# Side-chain changes in a minibinder against ribosomal protein uL23

The target was the bacterial large ribosomal subunit protein uL23.

Target sequence: MKSAYDVIIRPIVTEASTDQMALNKYTFEVSPRANKVEIRNAIEEIFKVHVTKVNTLWRPSKEKRRGMVVGRTTRRKKAIVTLAPGESIDIFEGV

Starting binder sequence: SAEERLREIERKIREIRSPRDIMDLLQRLVRLKKRVDDRRHRRRIQDLARYLVKYYGREFGNALRWLLEILELVERKWRRRHQ

The predicted pose of the binder on its target:
């Protein structure tokens, strides 16, 4: 079963993403297999907000040597969600 | 009052029946921690959040652990304002 908490892996809180909150945009690392509809639904379920837009992008992966295995880190997917006017995710405010 | 809200949260822990109940409690704790300046109340908030993650986090996934990260960020910002 894929739950909202499997779709949304973690919040991304950086200087850049914090600046985006002024534009009502919130940034999350999401499952690489999640689509925009799944991401919107997950955010709306977890935080009880309305999402008007979801932008996704792939984060650069770094190749790392690990003893006898040369592997790539799993591709990381970032989502920037835009909330309906007048709404916010208050637990991120003031962080 | 903060004490009143903490007592309510402690009572609701006995009523946990689903992952949603746990997430609601953790979000309540984050919201409360933003508004509370008293150190004893702030420590109690953090202890309750750790308790919830420790005893329910295995069953309800690692996503619940990022709420502890948010609580730590709130604490760091509070310290900067009260330096």
């Amino acid at each position: 079963m894929k739950s909202a908490y499997d779709v949304i892996i973690r919040p991304i809180v950086t200087e850049a993403s914090t600046d985006q909150m002024a534009l009502n945009k919130y940034t999350f690392e999401v499952s690489p297999r999640a689509n925009k509809v799944e991401i919107r639904n997950a955010i709306e379920e977890i935080f009880k907000v309305h999402v008007t837009k979801v932008n996704t992008l792939w984060r650069p992966s770094k190749e790392k040597r690990r003893g006898m295995v040369v592997g790539r880190t799993t591709r990381r997917k970032k989502a920037i969600v835009t909330l309906a006017p007048g709404e916010s995710i208050d637990i991120f405010e003031g962080v | 009052s903060a004490e009143e809200r903490l007592r309510e949260i402690e009572r609701k822990i006995r009523e946990i029946r689903s992952p949603r109940d746990i997430m609601d409690l953790l979000q309540r704790l984050v919201r409360l921690k933003k508004r509370v300046d008293d150190r004893r109340h702030r420590r109690r908030i953090q202890d309750l959040a750790r308790y919830l993650v420790k005893y329910y986090g295995r069953e309800f996934g690692n996503a619940l652990r990022w709420l502890l990260e948010i609580l730590e960020l709130v604490e760091r910002k509070w310290r900067r304002r009260h330096q």

All structures and shifts in binding described here were computed, and none was confirmed by measurement.

## K34→Y/E69→L

K34→Y/E69→L appeared, in the prediction, to impair binding to the target. In the starting binder, K34 on helix 2 hydrogen-bonded to the target backbone at D90, I91 and E93, while E69 on helix 4 formed a salt bridge with target R10. Tyrosine lacks lysine's ammonium group and leucine cannot pair with a charge, so either change may have been costly. The mutant could not be placed reliably on the target, and the starting design remained the running best.

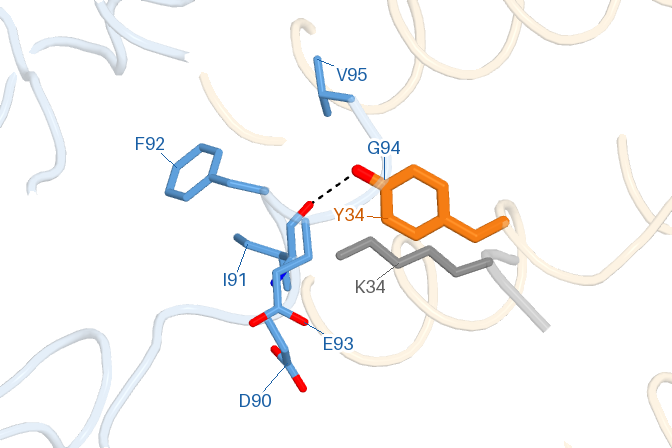
Binder K34→Y beside target D90 through V95, with the old side chain in gray, the new one in orange and target residues in blue. Throughout, dashed lines are the polar contacts of just the one model drawn; the text counts only contacts that most of the models share.

## V30→Y/V74→D/K77→N

With V30→Y/V74→D/K77→N, recognition of the target was predicted to deteriorate. Binder V30 had rested against target I91, binder V74 had grazed target V95, and binder K77 had hydrogen-bonded to the backbone of target G94. No dependable complex emerged, leaving crowding by tyrosine, a charge beside a nonpolar group and the shorter reach of asparagine as possible causes. The starting design was kept.

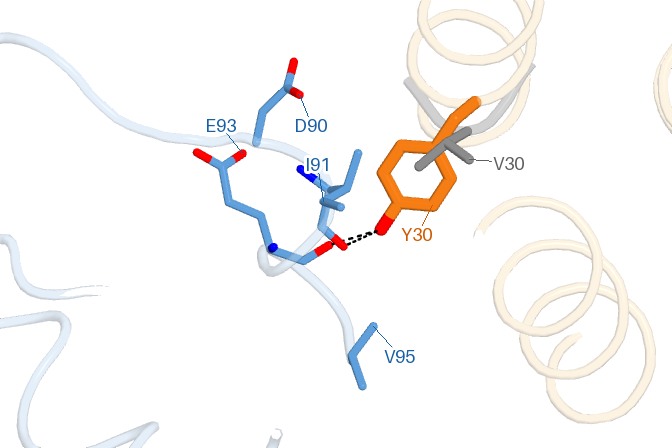
Binder V30→Y with target D90, I91, E93 and V95.

## R20→D/N62→V/L73→R

As a result of R20→D/N62→V/L73→R, a great deal of predicted affinity was gained. Binder R20, on helix 2, had held a positive charge near target K48. Aspartate turned this into a salt bridge and hydrogen-bonded to target Y5, although it lay near the target's negative E45. In the binder loop, V62 packed against Y5, where asparagine had made no lasting contact. On helix 4, R73 preserved leucine's packing with target V13 and V95 and added a hydrogen bond to the V13 backbone.

Elsewhere, binder M23, L64 and W66 gained contacts with target I46, Y5 and I91, respectively, while binder Q27 lost its hydrogen bond to the I46 backbone and binder A63 left Y5. No single change could be credited, and all three entered the running best.

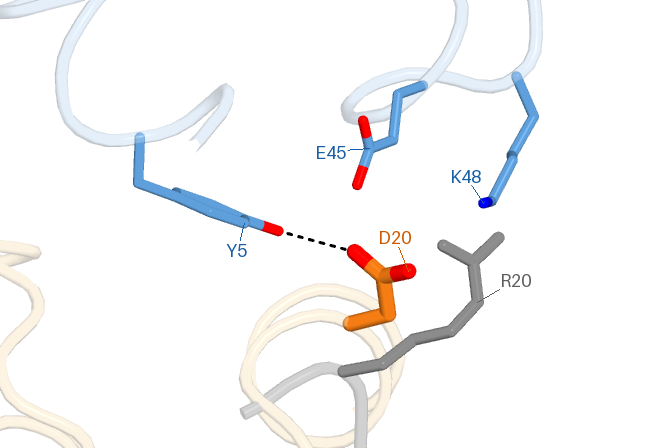
Binder R20→D with target Y5, E45 and K48.

## K34→W

For K34→W, the computed binding verdict was strongly unfavorable. The binder's lysine had lain against target I91 and donated hydrogen bonds to the surrounding backbone. A rigid indole probably could not reproduce that arrangement, although the mutant's placement was too uncertain to show this. Lysine was retained.

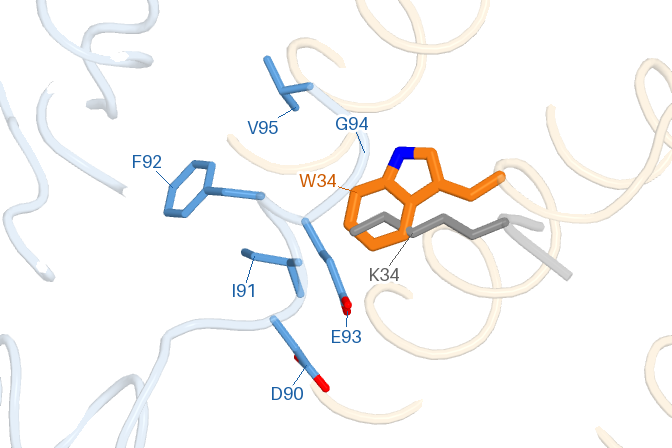
Binder K34→W beside target D90 through V95.

## K54→E

K54→E amounted to a predicted upgrade to binding. Neither lysine nor glutamate at this site on binder helix 3 touched the target consistently, so the contacts did not explain the gain. E54 was carried forward in the running best.

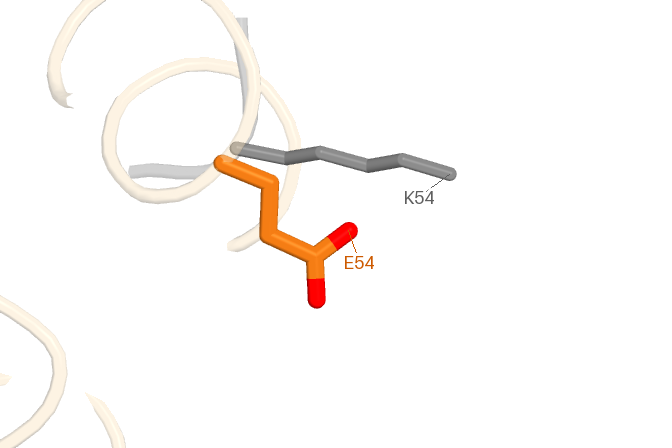
Binder K54→E, with no target residue near enough to be drawn.

## V30→F/R73→V

When the binder took on V30→F/R73→V, the modelled result was a large loss of binding. Phenylalanine may have been too bulky where binder V30 met target I91, and valine lacked the side-chain donor with which binder R73 bonded to the backbone of target V13. Without a trustworthy complex, both explanations remained inferences. Neither change was kept.

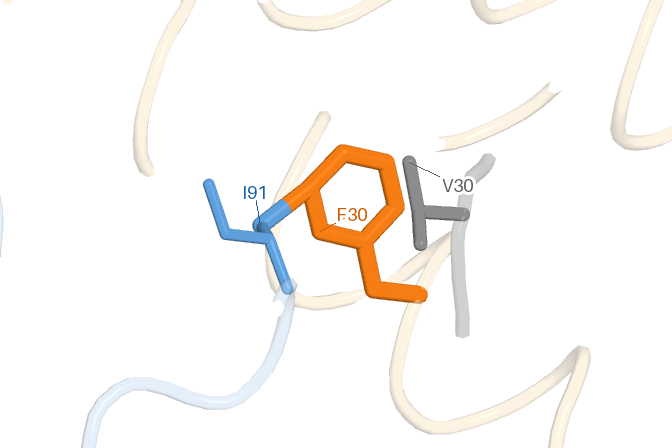
Binder V30→F with target I91.

## Q27→D/L64→N/I70→Q

Q27→D/L64→N/I70→Q appeared to impair predicted binding severely. In the running best, binder Q27, L64 and I70 lay against target I91, Y5 and F92, respectively. Each replacement offered a more polar group to a largely nonpolar partner, which would plausibly make burial more costly. The mutant found no well-defined position on the target and was set aside.

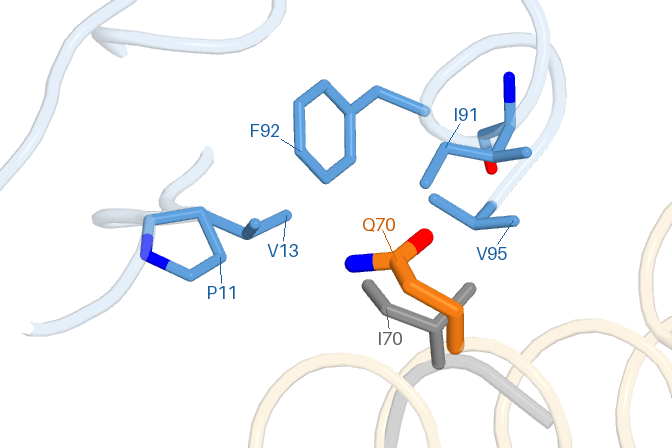
Binder I70→Q, laid onto the earlier design's pose, with target P11, V13, I91, F92 and V95.

## D20→L/R31→L/A63→M

Once D20→L/R31→L/A63→M was made, computed recognition of the target deteriorated sharply. Leucine could supply neither the hydrogen bond from binder D20 to target Y5 nor the salt bridge from binder R31 to target D90. Binder A63 had only brushed target I9, and the complex was too uncertain to reveal what methionine did there. The running best stood.

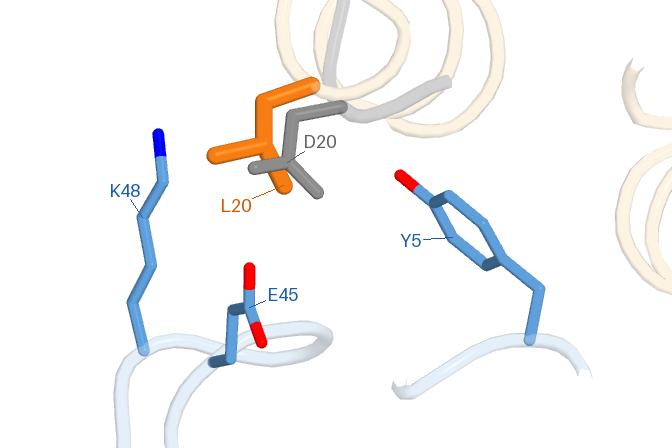
Binder D20→L with target Y5, E45 and K48.

## D20→P/I70→L

As a result of D20→P/I70→L, much predicted affinity was lost. Proline at binder position 20 gave up the hydrogen bond to target Y5 and scarcely reached that residue. Binder L70 touched target I91, F92 and V95, whereas isoleucine had packed only against F92, and binder K34 gained packing with I91. The cost of proline seemed to outweigh these added contacts, and the pair was not adopted.

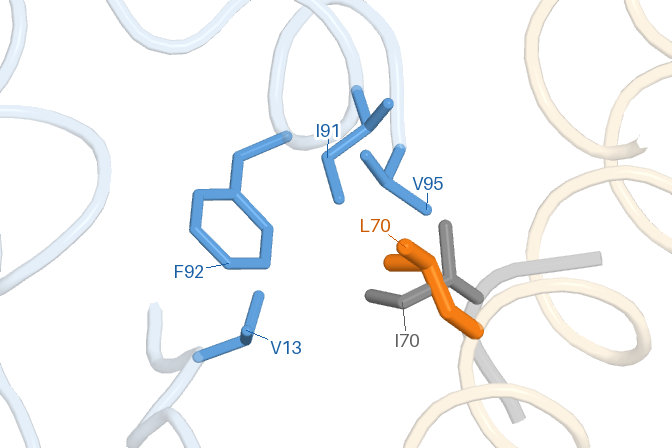
Binder I70→L with target V13, I91, F92 and V95.

## L67→V/I70→L

For L67→V/I70→L, the predicted binding verdict was favorable. On helix 4, binder L70 again spread beyond target F92 to I91 and V95. Binder L67 had skimmed I91, and valine made no persistent contact. Leucine's broader packing was a plausible source of the gain, though an effect of V67 could not be excluded. The comparison also pointed to proline as the previous mutant's liability. Both changes joined the running best.

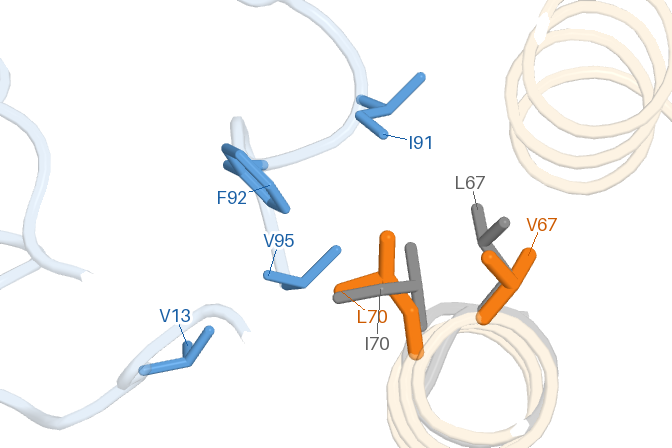
Binder I70→L and L67→V with target V13, I91, F92 and V95.

## D20→W

D20→W represented a downgrade to modelled binding. Tryptophan leaned against target K48 but gave up aspartate's salt bridge to it and the hydrogen bond to target Y5. Binder M23 also lost its packing with Y5. This single change suggested that polar pairing served the site better than added surface, and D20 stayed.

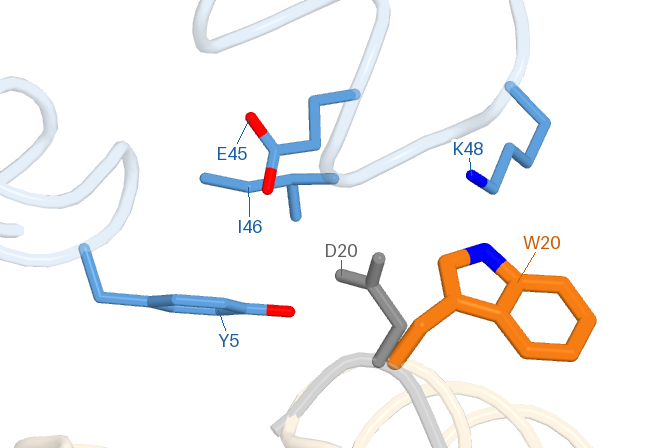
Binder D20→W with target Y5, E45, I46 and K48.

## V30→A/R73→Y

Giving the binder V30→A/R73→Y resulted in a large predicted loss of binding. Binder A30 still touched target I91, but Y73 kept only target V95, losing arginine's packing and hydrogen bond at target V13. Binder K34, although unchanged, lost its hydrogen bonds to the target backbone. New packing by binder K34, V67 and V74 against target E93, I91 and G94, respectively, apparently did not compensate. The running best was unchanged.

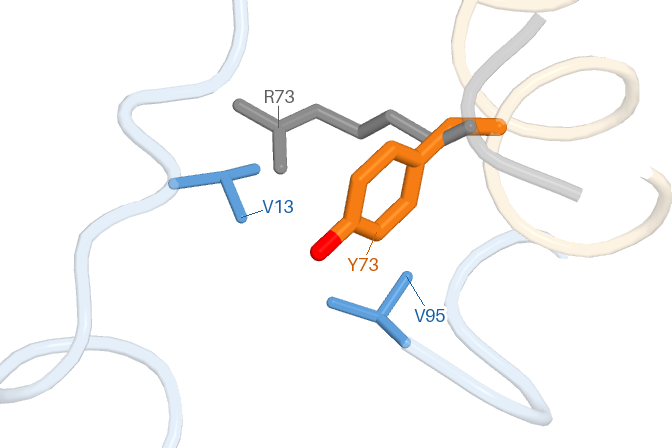
Binder R73→Y with target V13 and V95.

## V62→N/W66→V/K77→T

In the calculation, V62→N/W66→V/K77→T appeared to impair binding greatly. Binder W66, on helix 4, had covered target R10, P11, F47, I91 and F92, a surface that valine was probably too small to span. The accompanying changes replaced the binder residues lying against target Y5 and G94. No reliable binding arrangement was obtained, and the loss could not be apportioned. All three changes were dropped.

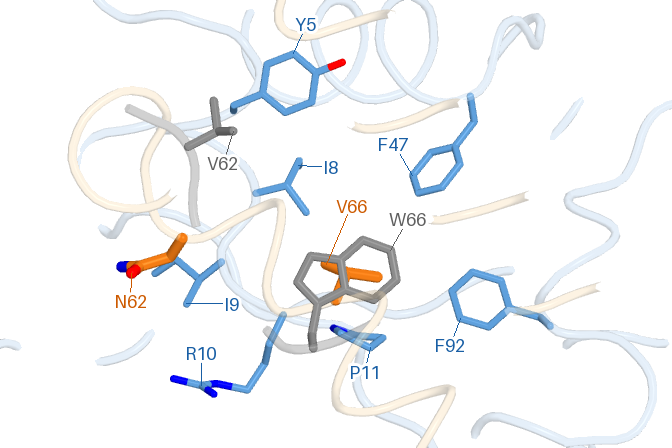
Binder W66→V and V62→N with target residues including Y5, R10, P11, F47 and F92.

## D20→H/R31→V/L70→F

With D20→H/R31→V/L70→F, recognition of the target was expected to deteriorate steeply. Binder H20 hydrogen-bonded to target Y5 and E45, binder V31 still touched target D90, and binder F70 reached target P11 and V13 while keeping F92 and V95. However, the salt bridges to target K48 and D90 disappeared, position 70 left target I91, and binder K77 stopped packing against target G94. The lost interactions may have been worth more than the new ones. The mutant was not retained.

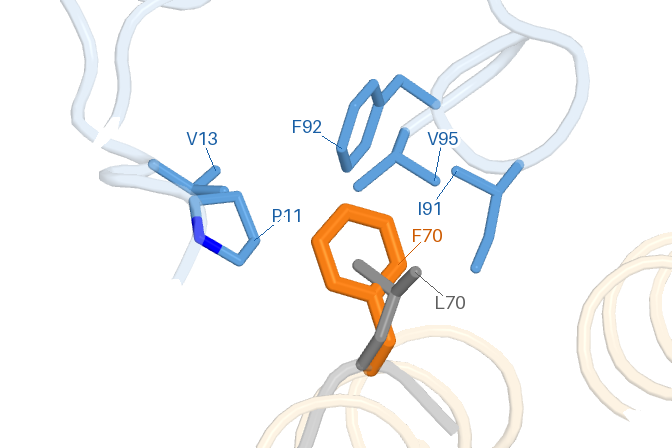
Binder L70→F with target P11, V13, I91, F92 and V95.

## L70→R

As a result of L70→R, computed affinity fell a long way. The binder's leucine had nestled among target I91, F92 and V95. Burying a charged guanidinium group among these nonpolar side chains was probably costly, although no convincing complex was available to inspect. L70 remained in the running best.

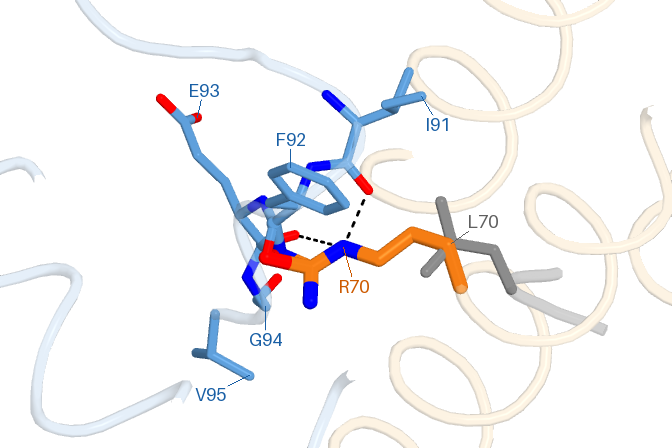
Binder L70→R beside target I91 through V95.

## D20→L/M23→A/V62→I

For D20→L/M23→A/V62→I, the modelled binding verdict was very unfavorable. Binder L20 packed against target E45 and I46 in place of aspartate's polar bonds to target Y5 and K48. Binder A23 still touched Y5 but lacked methionine's reach to I46, and binder I62 did not maintain valine's contact with Y5. Together the changes seemed to loosen the hold around this tyrosine, and none was kept.

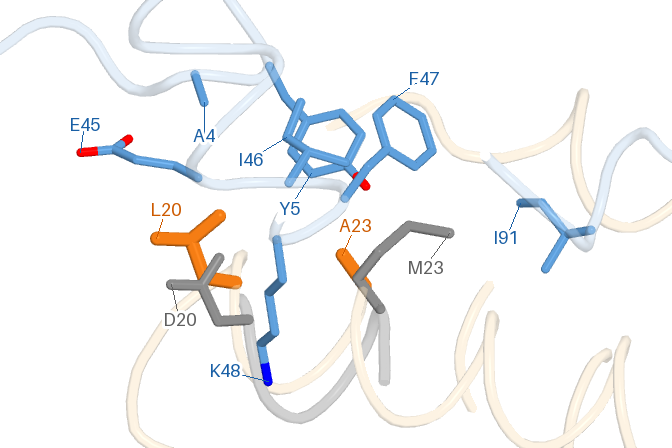
Binder D20→L and M23→A with target residues including Y5, E45, I46 and K48.

## D20→P/R73→V

D20→P/R73→V counted as a predicted downgrade to binding. Binder P20 made only glancing contact with target Y5 and could not pair with target K48. Binder V73 held on to target V95 but lost target V13. A new hydrogen bond from binder K77 to the V95 backbone apparently fell short of replacing these interactions, and the running best stood.

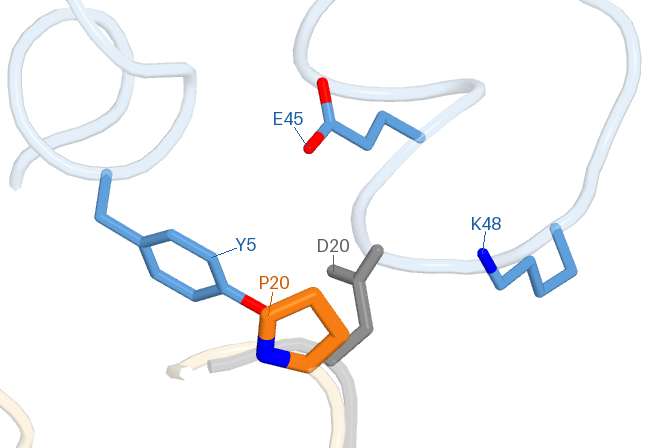
Binder D20→P with target Y5, E45 and K48.

## V30→I/E69→P/L70→F

When the binder took on V30→I/E69→P/L70→F, the computed result was a severe loss of binding. Proline removed the carboxylate that had paired with target R10 and, lacking a backbone amide hydrogen, may have distorted helix 4. The other changes enlarged side chains that had met target I91. The mutant's position on the target was unresolved, so these effects remained conjectural, and it was discarded.

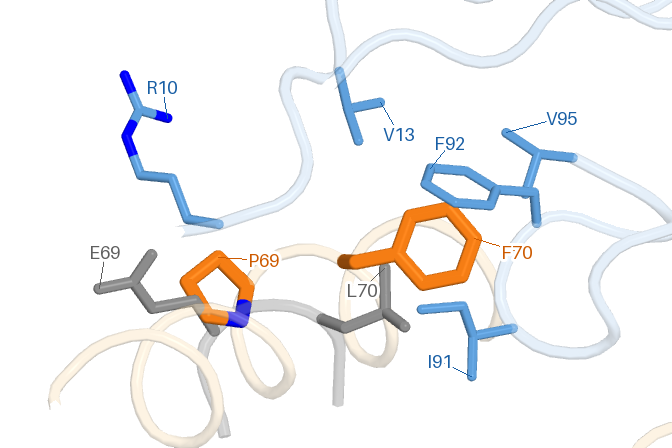
Binder L70→F and E69→P with target R10, V13, I91, F92 and V95.

## R20→D/K54→E/N62→V/L67→V/I70→L/L73→R

The best design overall carried these six changes. It was predicted to bind far better than the starting design, and its interface was modelled with confidence.

Final binder sequence: SAEERLREIERKIREIRSPDDIMDLLQRLVRLKKRVDDRRHRRRIQDLARYLVEYYGREFGVALRWVLELLERVERKWRRRHQ

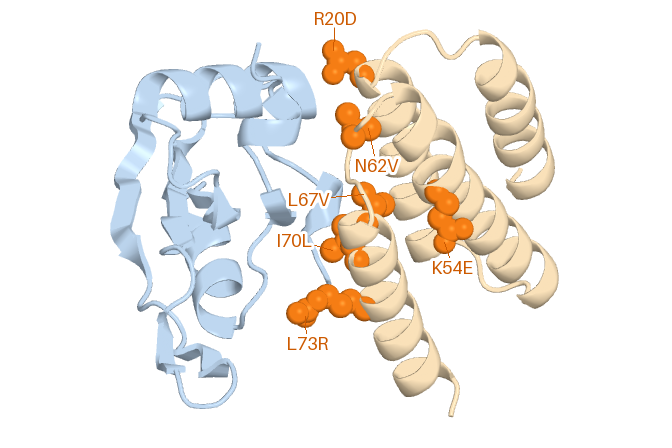
The whole final complex, with the target in pale blue, the binder in pale orange and side chains that differ from the start as orange spheres.

The predictions favored a nonpolar center on the target surface around I91 and F92. The binder supplied a broad aromatic side chain at W66, an aliphatic one at L70 and a compact one at V30. Around target Y5, the favored design offered nonpolar packing from binder P19, M23, V62 and L64.

Around this center, the predictions favored charged binder residues with specific partners. D20 paired with target K48 and Y5, R31 with target D90, and E69 with target R10. Long, flexible donors reached the target backbone: binder K34 at D90, I91 and E93, binder R73 at V13, and binder K77 at G94. Binder E54 and V67 were also carried, though neither had a steady target contact.

The clearest predicted liabilities, each tested alone, were tryptophan at binder position 20 or 34 and arginine at 70. Combined changes argued less directly against resizing V30, shrinking W66, replacing R73, introducing proline into the contacting helices, or trading salt bridges for nonpolar contact.